# Side-chain swaps in a minibinder against a Tat pathway signal sequence

The target is the Tat (twin-arginine translocation) pathway signal sequence from Halobacteria.

Target sequence: MPSTTRRSFVATLAAAGFGGIAGCSALGSEDVPAGSLELVNRDTLPHEIAMEITDVGTEYEEDAREVVGDPIVPQPLTERRTTAILQADTTRTYEAIFTEPVWYTVRFTIDGEVVTEPDGKVSFYPGPRNDSSVAGEYLRAGVLENGEKTLVVAGTSNRGPFEQ

Starting binder sequence: SEERETDEDPDLLIFIKLKKQEGNNLYFRIRVYGGKPLTEEEILDKLSRFLKKYVKKKYGYKRSKVFIVMYKKPDYNLVLVRVKRVN

In silico complex, binder last:
Amino acid sequence: MPSTTRRSFVATLAAAGFGGIAGCSALGSEDVPAGSLELVNRDTLPHEIAMEITDVGTEYEEDAREVVGDPIVPQPLTERRTTAILQADTTRTYEAIFTEPVWYTVRFTIDGEVVTEPDGKVSFYPGPRNDSSVAGEYLRAGVLENGEKTLVVAGTSNRGPFEQ
Amino acid sequence: SEERETDEDPDLLIFIKLKKQEGNNLYFRIRVYGGKPLTEEEILDKLSRFLKKYVKKKYGYKRSKVFIVMYKKPDYNLVLVRVKRVN
Repeated sequence: MPSTTRRSFVATLAAAGFGGIAGCSALGSEDVPAGSLELVNRDTLPHEIAMEITDVGTEYEEDAREVVGDPIVPQPLTERRTTAILQADTTRTYEAIFTEPVWYTVRFTIDGEVVTEPDGKVSFYPGPRNDSSVAGEYLRAGVLENGEKTLVVAGTSNRGPFEQ
Repeated sequence: SEERETDEDPDLLIFIKLKKQEGNNLYFRIRVYGGKPLTEEEILDKLSRFLKKYVKKKYGYKRSKVFIVMYKKPDYNLVLVRVKRVN
């Protein structure tokens, strides 16, 4: 079943602390909506996956791997955290996590261990861009069957909260 | 869907460059061309297996943890990787 809306409620009770914006992008349908956080556990053990937004910007400097600029946003974004406990062989999609058209830098931990790129930063822009062939992007954090940890900045044709 | 060490299918081409080595960590930038029929999960699985073999042979990392960040680009996938040596 490739539908993301069927999975957006089930495991949230175990995770606690999710922000209540999930309903605003529920019209998406076949693809995971832009701005979502998708968690995948292919391992046979439960894993706790946590994400924190550490910075936002208007541009991304690829060579320096830094978000820059001061975006205008309706409320602070960098204090937002999401934590979920995923049971074995489970996929969970949390919609409307990254709802502003800005560059986000995020930090992931799995079982309390920081899961990071070389500089401890992972950056992405969830909305449409002129230099992109996809309608938006979302983050997929996962544990493979062998316990290896991955993060994908994934494209989607579902614009989610970024337009009709 | 057979895999080979160097060329499992002529459709997949991997360019790998060491960006930094710091303690027990190796940081790579990888460009992956081709593989259009493969899903993202299949590409991640192949990359994880390739990386473990690569660092074992070239750097002596008998056991390692791999963290993969993949960005889709129009003509290739850009992959940033940290490989940490374990015991």

All structures and binding changes here are computed predictions, not measurements.

1. The predicted outcome of the binder swaps K52->R and Y71->I is essentially no change in target engagement. On helix 1, arginine keeps lysine's salt bridge to target E148, though not its packing. On strand 4, isoleucine rests against target V153 as tyrosine does, suggesting that this contact needs no aromatic ring. The starting design remains the current lead.

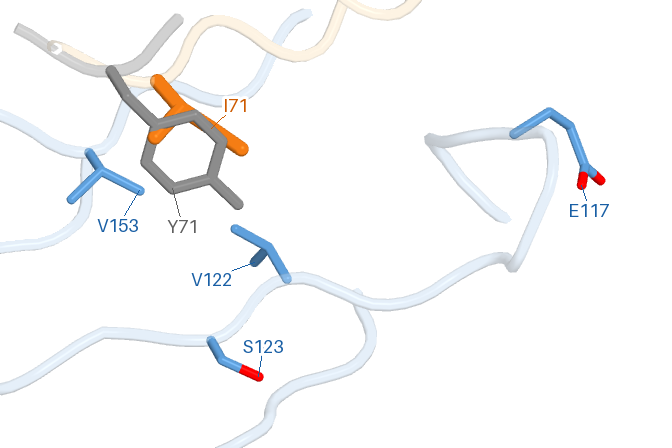
Y71->I beside target E117, V122, S123 and V153, with the old side chain gray, the new one orange and target residues blue. Throughout, dashed lines are the polar contacts of just the one model drawn; a bond that most other predictions lack is treated as absent in the text.

2. Predicted affinity following I68->R turns out far lower. In the current lead, I68 on strand 4 forms a backbone hydrogen bond with target L151, whereas the mutant cannot be placed reliably on the target. Arginine has the same backbone groups, so its long, charged side chain is probably what disturbs the pairing of the strands.

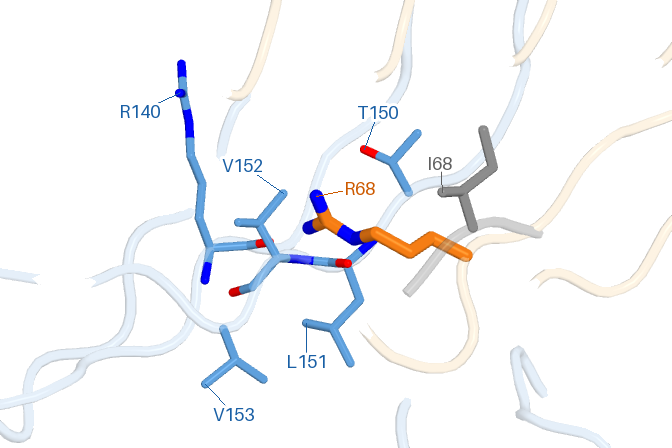
I68->R with the two designs superposed, near target R140 and T150 through V153.

3. Modelled binding for the mutant carrying Y27->I, L44->E and V66->L seems far weaker than for the current lead. Before the swaps, Y27 grazes target E117 and P118, L44 lies against target T150, and V66 meets target E148 through packing and a backbone hydrogen bond. Afterwards, no dependable arrangement emerges. Putting a charge at the helix's nonpolar position 44 is a plausible cause, but the swaps cannot be separated.

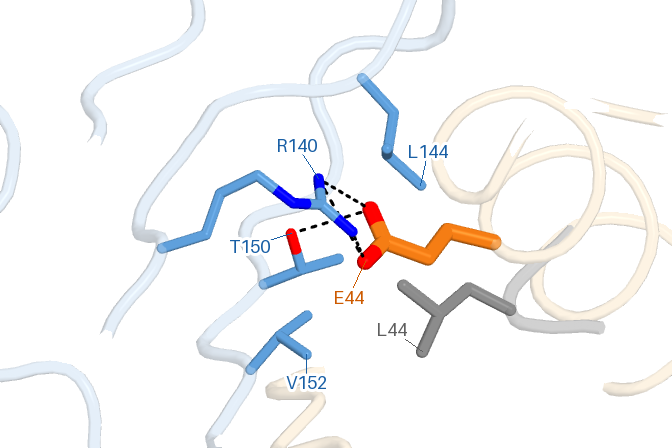
L44->E near target R140, L144, T150 and V152.

4. The outcome of D45->L and K72->P is a large improvement in predicted engagement. D45 on helix 1 has no steady partner, but leucine settles against target L144, E145 and N146. K72 on strand 4 only skims target V153 and G155, while proline packs against target V152. The helix also gains contacts from S48 to target N146 and E148, and a salt bridge from R49 to target E145. Removing a carboxylate near these glutamates may let the helix sit closer, although either swap could supply the gain. This mutant becomes the current lead.

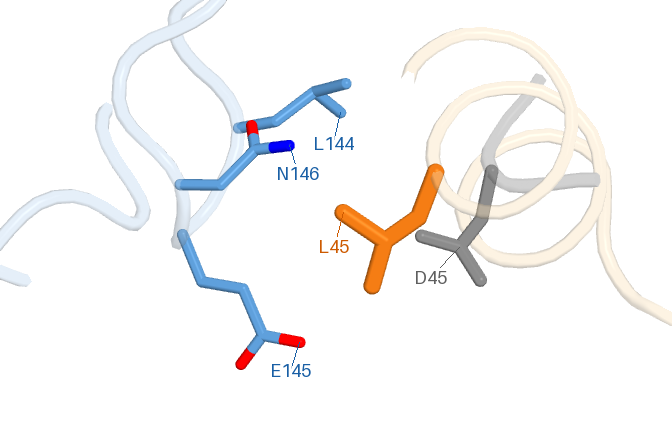
D45->L beside target L144, E145 and N146.

5. After V69->Y, computed affinity comes out much lower. This strand 4 valine nestles among target T116, V122 and L151. Tyrosine retains the latter two but trades T116 for target V153, and the binder shifts, with its Y71 leaving target V122. The ring appears too bulky for a site that suits a compact, branched side chain.

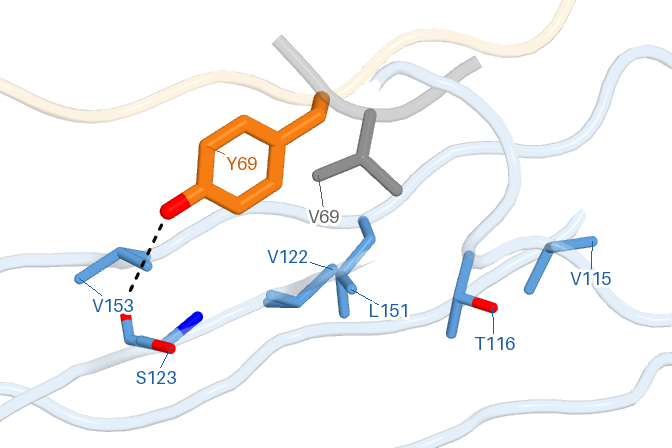
V69->Y among target V115, T116, V122, S123, L151 and V153.

6. With E40->R, L44->R and Y71->Q, predicted binding looks far weaker than the current lead's. Originally E40 hardly reaches target V152, L44 presses on target L144 and T150, and Y71 covers target V122 and V153. The mutant has no well-defined position on the target. Making two packing residues more polar may be responsible. Both mutants with a charge at position 44 fare badly, though neither isolates it.

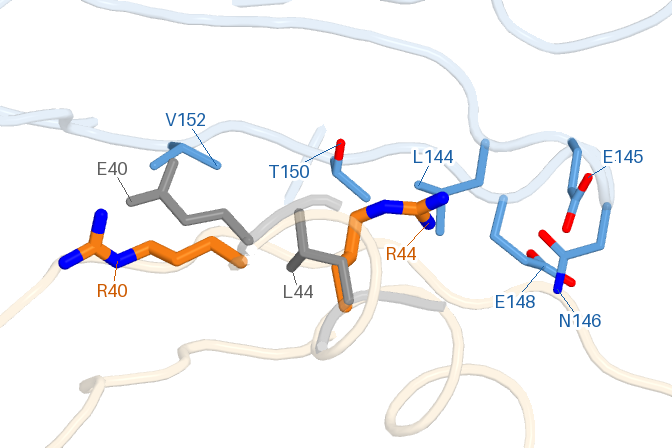
L44->R and E40->R with the designs superposed, near target L144, E145, N146, E148, T150 and V152.

7. The result of K17->D and V66->F is a loss of predicted engagement. Position 17, on strand 2, has no lasting target contact in either form. F66 preserves valine's backbone bonds to target E148 and K149 and still leans on E148, but binder S48 no longer packs there. The larger ring may crowd that spot, though an indirect effect of the charge reversal at 17 is also possible.

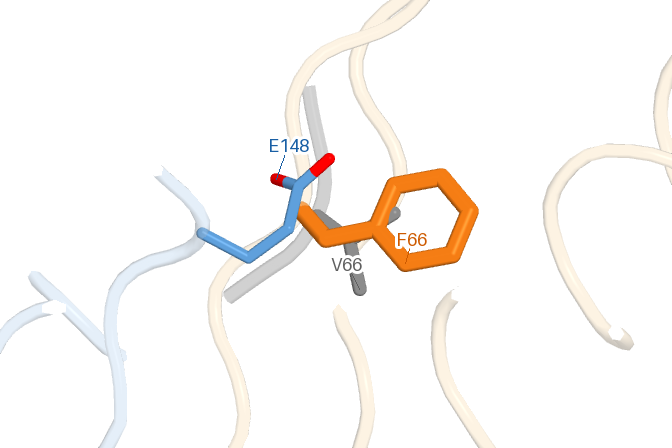
V66->F beside target E148.

8. Modelled affinity following K52->R, V69->A and Y71->M turns out lower. R52 maintains the salt bridge to target E148. Alanine, however, only brushes target V122 and L151, where valine packs against both and target T116, and methionine keeps target V153 while giving up V122. An underfilled site at 69 is a reasonable reading, with the other swaps possibly contributing.

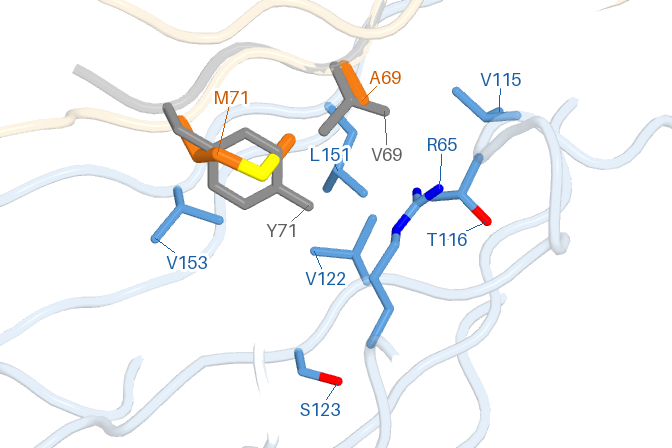
V69->A and Y71->M near target R65, V115, T116, V122, S123, L151 and V153.

9. Predicted binding for the G34->A mutant seems stronger than for the current lead, which it replaces. Neither residue at this strand 3 position holds a target contact. Elsewhere, Y71 loses its packing against target V122 and L80 its backbone bond to target T116, so the contacts do not explain the gain. Alanine might steady the strand by restricting its backbone.

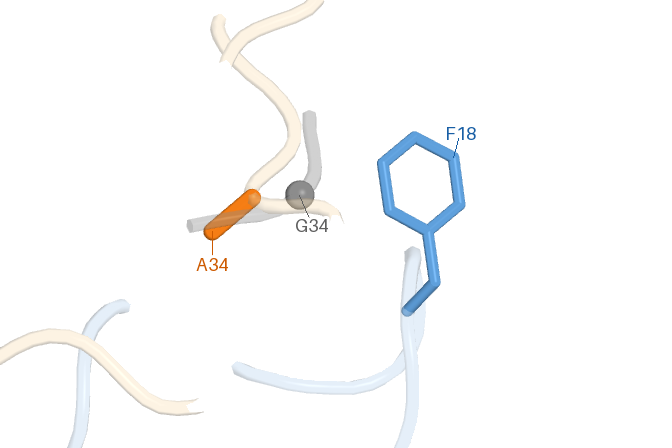
G34->A with the designs superposed, near target F18.

10. K36->R and L80->Y bring no appreciable change in predicted engagement. Loop position 36 stays clear of the target with either basic residue. On strand 5, tyrosine keeps leucine's contact with target E117 and also reaches target R65, apparently to little benefit. The current lead is retained.

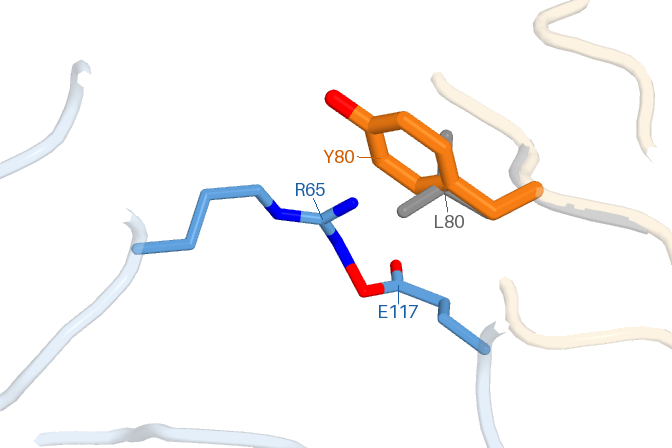
L80->Y beside target R65 and E117.

11. Following V66->R and P74->V, expected affinity is far lower. In the current lead, V66 bonds through its backbone to target E148 and K149, while P74 lies in a loop without a regular partner. No convincing complex forms for the mutant. Arginine may upset the strand pairing, although losing proline could also loosen the loop.

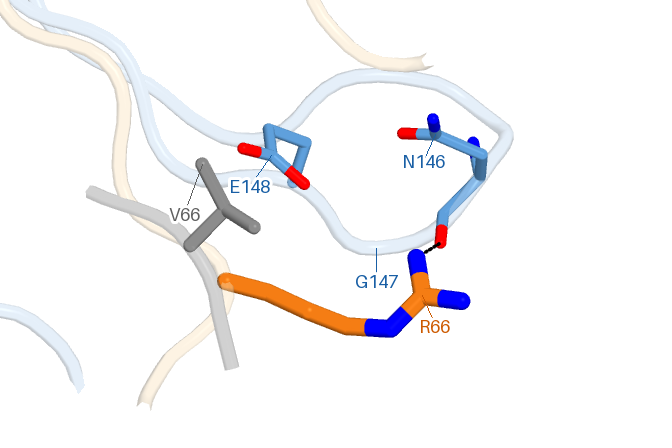
V66->R near target N146, G147 and E148.

12. Computed binding for the L45->V, F67->W and P74->K mutant appears much weaker than for the current lead. The shorter V45 reaches target L144 but no longer E145 or N146. W67 holds target V115 and K149 but drops phenylalanine's contact with target E113, and position 74 remains unengaged. The binder shifts, bringing its K65 near the like-charged target K149 and breaking the links from R82 to target V114 and from K84 to target E113. Less reach at 45 and more bulk at 67 may both spoil the fit.

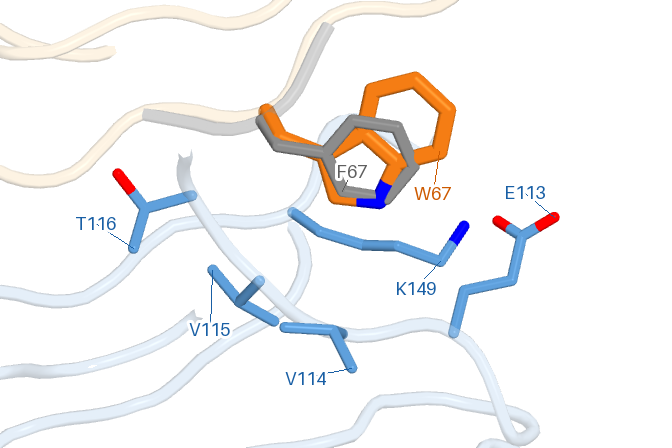
F67->W among target E113, V114, V115, T116 and K149.

13. The predicted outcome of L80->Y alone is about the same engagement as before. Tyrosine again adds target R65 to the existing contact with target E117, and the binder moves, with Y71 regaining target V122. Position 80 seems to accept either side chain, and the extra contacts bring no evident advantage. The current lead keeps leucine.

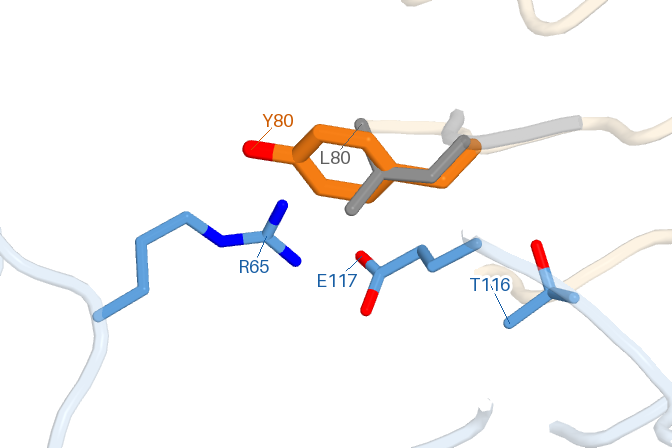
L80->Y near target R65, T116 and E117.

14. Predicted affinity following K36->R alone turns out practically unchanged. Neither side chain engages the target from this loop, and the positive charge is conserved, which probably accounts for the indifference. The current lead stands.

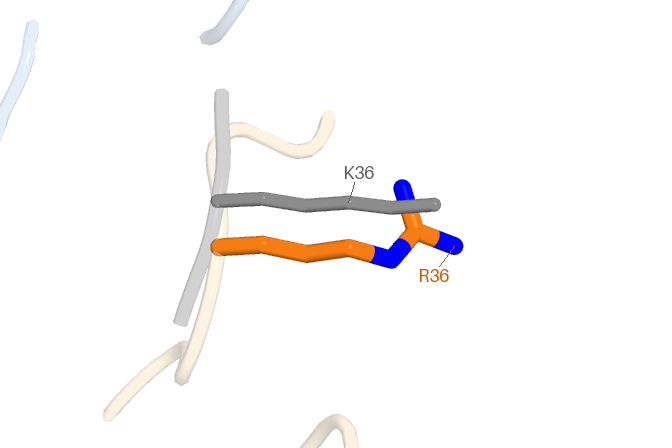
K36->R, with no target residue near enough to be drawn.

15. With I68->L, M70->E and D75->Q, modelled binding strength falls far below the current lead's. Beforehand, I68 pairs with the backbone of target K149 and L151, and M70 with that of target L151 and V153 while also lying against target V152. Loop residue D75 has no steady partner. The mutant's placement is uncertain. A carboxylate facing the nonpolar V152 is a likely liability, and leucine favors strands less than isoleucine does, but no single swap can be blamed.

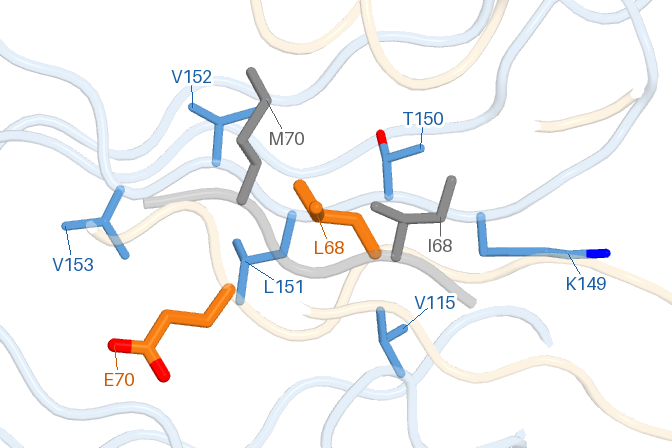
M70->E and I68->L with the designs superposed, near target V115 and K149 through V153.

16. L38->F makes little difference to predicted engagement. Leucine in this loop has only glancing contact with target C24, and phenylalanine has none that persists. The position appears marginal to the interface, and the swap is not carried forward.

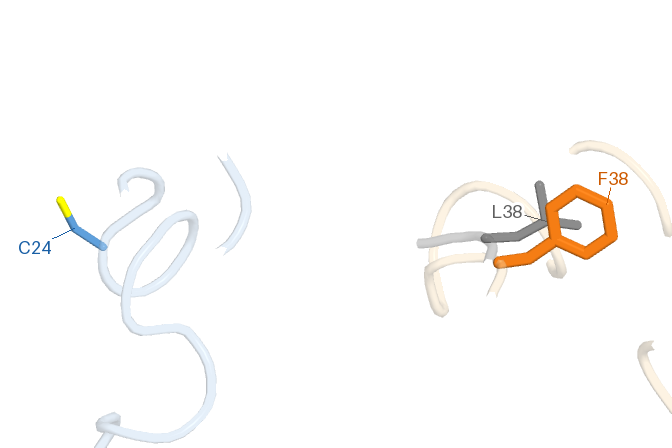
L38->F near target C24.

17. Computed affinity following P10->G, K36->R and D75->L turns out higher, and the mutant becomes the current lead. All three positions lie in loops, without sustained target contact before or after. Binder Y71 recovers its packing against target V122, but that also happens in mutant 13 without benefit, so the contacts leave the gain unexplained. Since K36->R alone is neutral, the other swaps or the combination presumably matter.

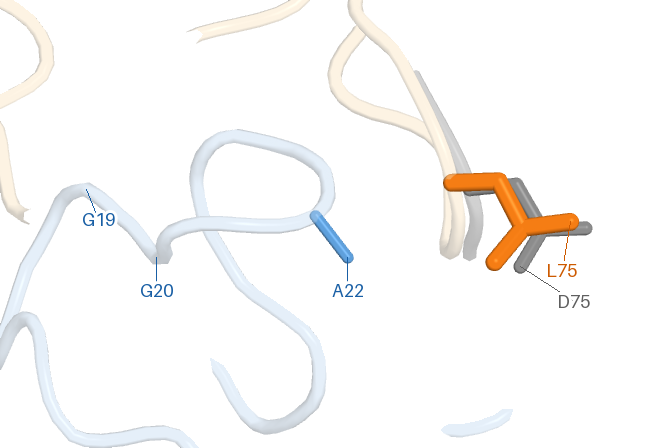
D75->L near target G19, G20 and A22.

18. Predicted binding for the V66->N mutant seems far weaker than for the current lead. Valine's packing against target E148 and its backbone bonds to target E148 and K149 give way to a faint contact with K149. The binder shifts, and despite some new contacts it loses the salt bridges from R49 to target E145 and from K65 to target E113. Asparagine is polar and a poorer strand former, so it probably frays this end of the pairing.

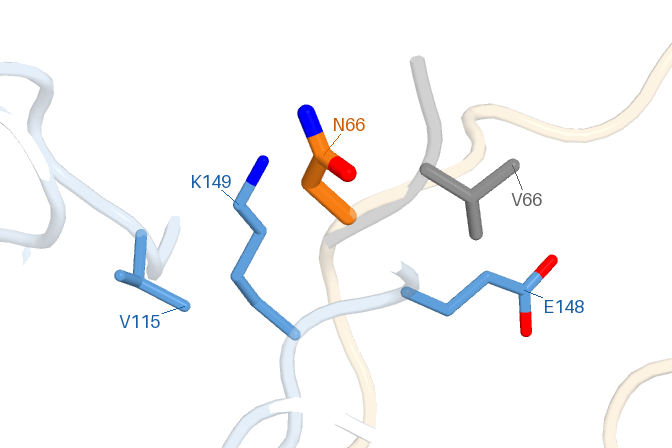
V66->N near target V115, E148 and K149.

The best design overall is mutant 17, which carries P10->G, G34->A, K36->R, D45->L, K72->P and D75->L and is predicted to bind far better than the start.

Final binder sequence: SEERETDEDGDLLIFIKLKKQEGNNLYFRIRVYAGRPLTEEEILLKLSRFLKKYVKKKYGYKRSKVFIVMYPKPLYNLVLVRVKRVN

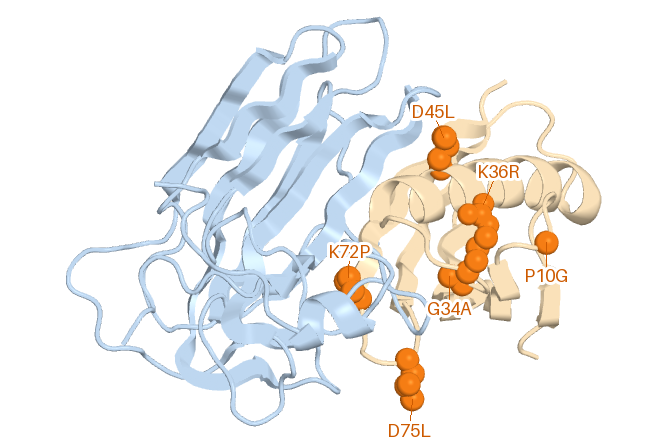
The whole final complex, with the target pale blue, the binder pale orange and side chains that differ from the start as orange spheres.

The predictions favor a binder whose strand 4 pairs with target K149 through V153, using the backbones of V66, I68 and M70. That strand does best with nonpolar side chains of fitting size: valine at 66 and 69, phenylalanine at 67, isoleucine at 68 and methionine at 70. Position 71 covers target V153 with tyrosine or, in the starting design, isoleucine, and P72 meets target V152.

On helix 1, they favor leucines at 44 and 45 against target L144, with S48 hydrogen bonding to target N146. Complementary charges surround this core: binder E40 and E41 face target R140 and R42, binder R49 and K52 face target E145 and E148, and binder K65 and K84 face target E113.

The predictions disfavor arginine at 68, asparagine at 66 and tyrosine at 69. Combined swaps also caution against charge at 44 or 70, larger residues at 66 or 67, and shorter ones at 45 or 69. Extra contact at 80 earns nothing evident, whereas some swaps away from the interface help for reasons the contacts do not reveal.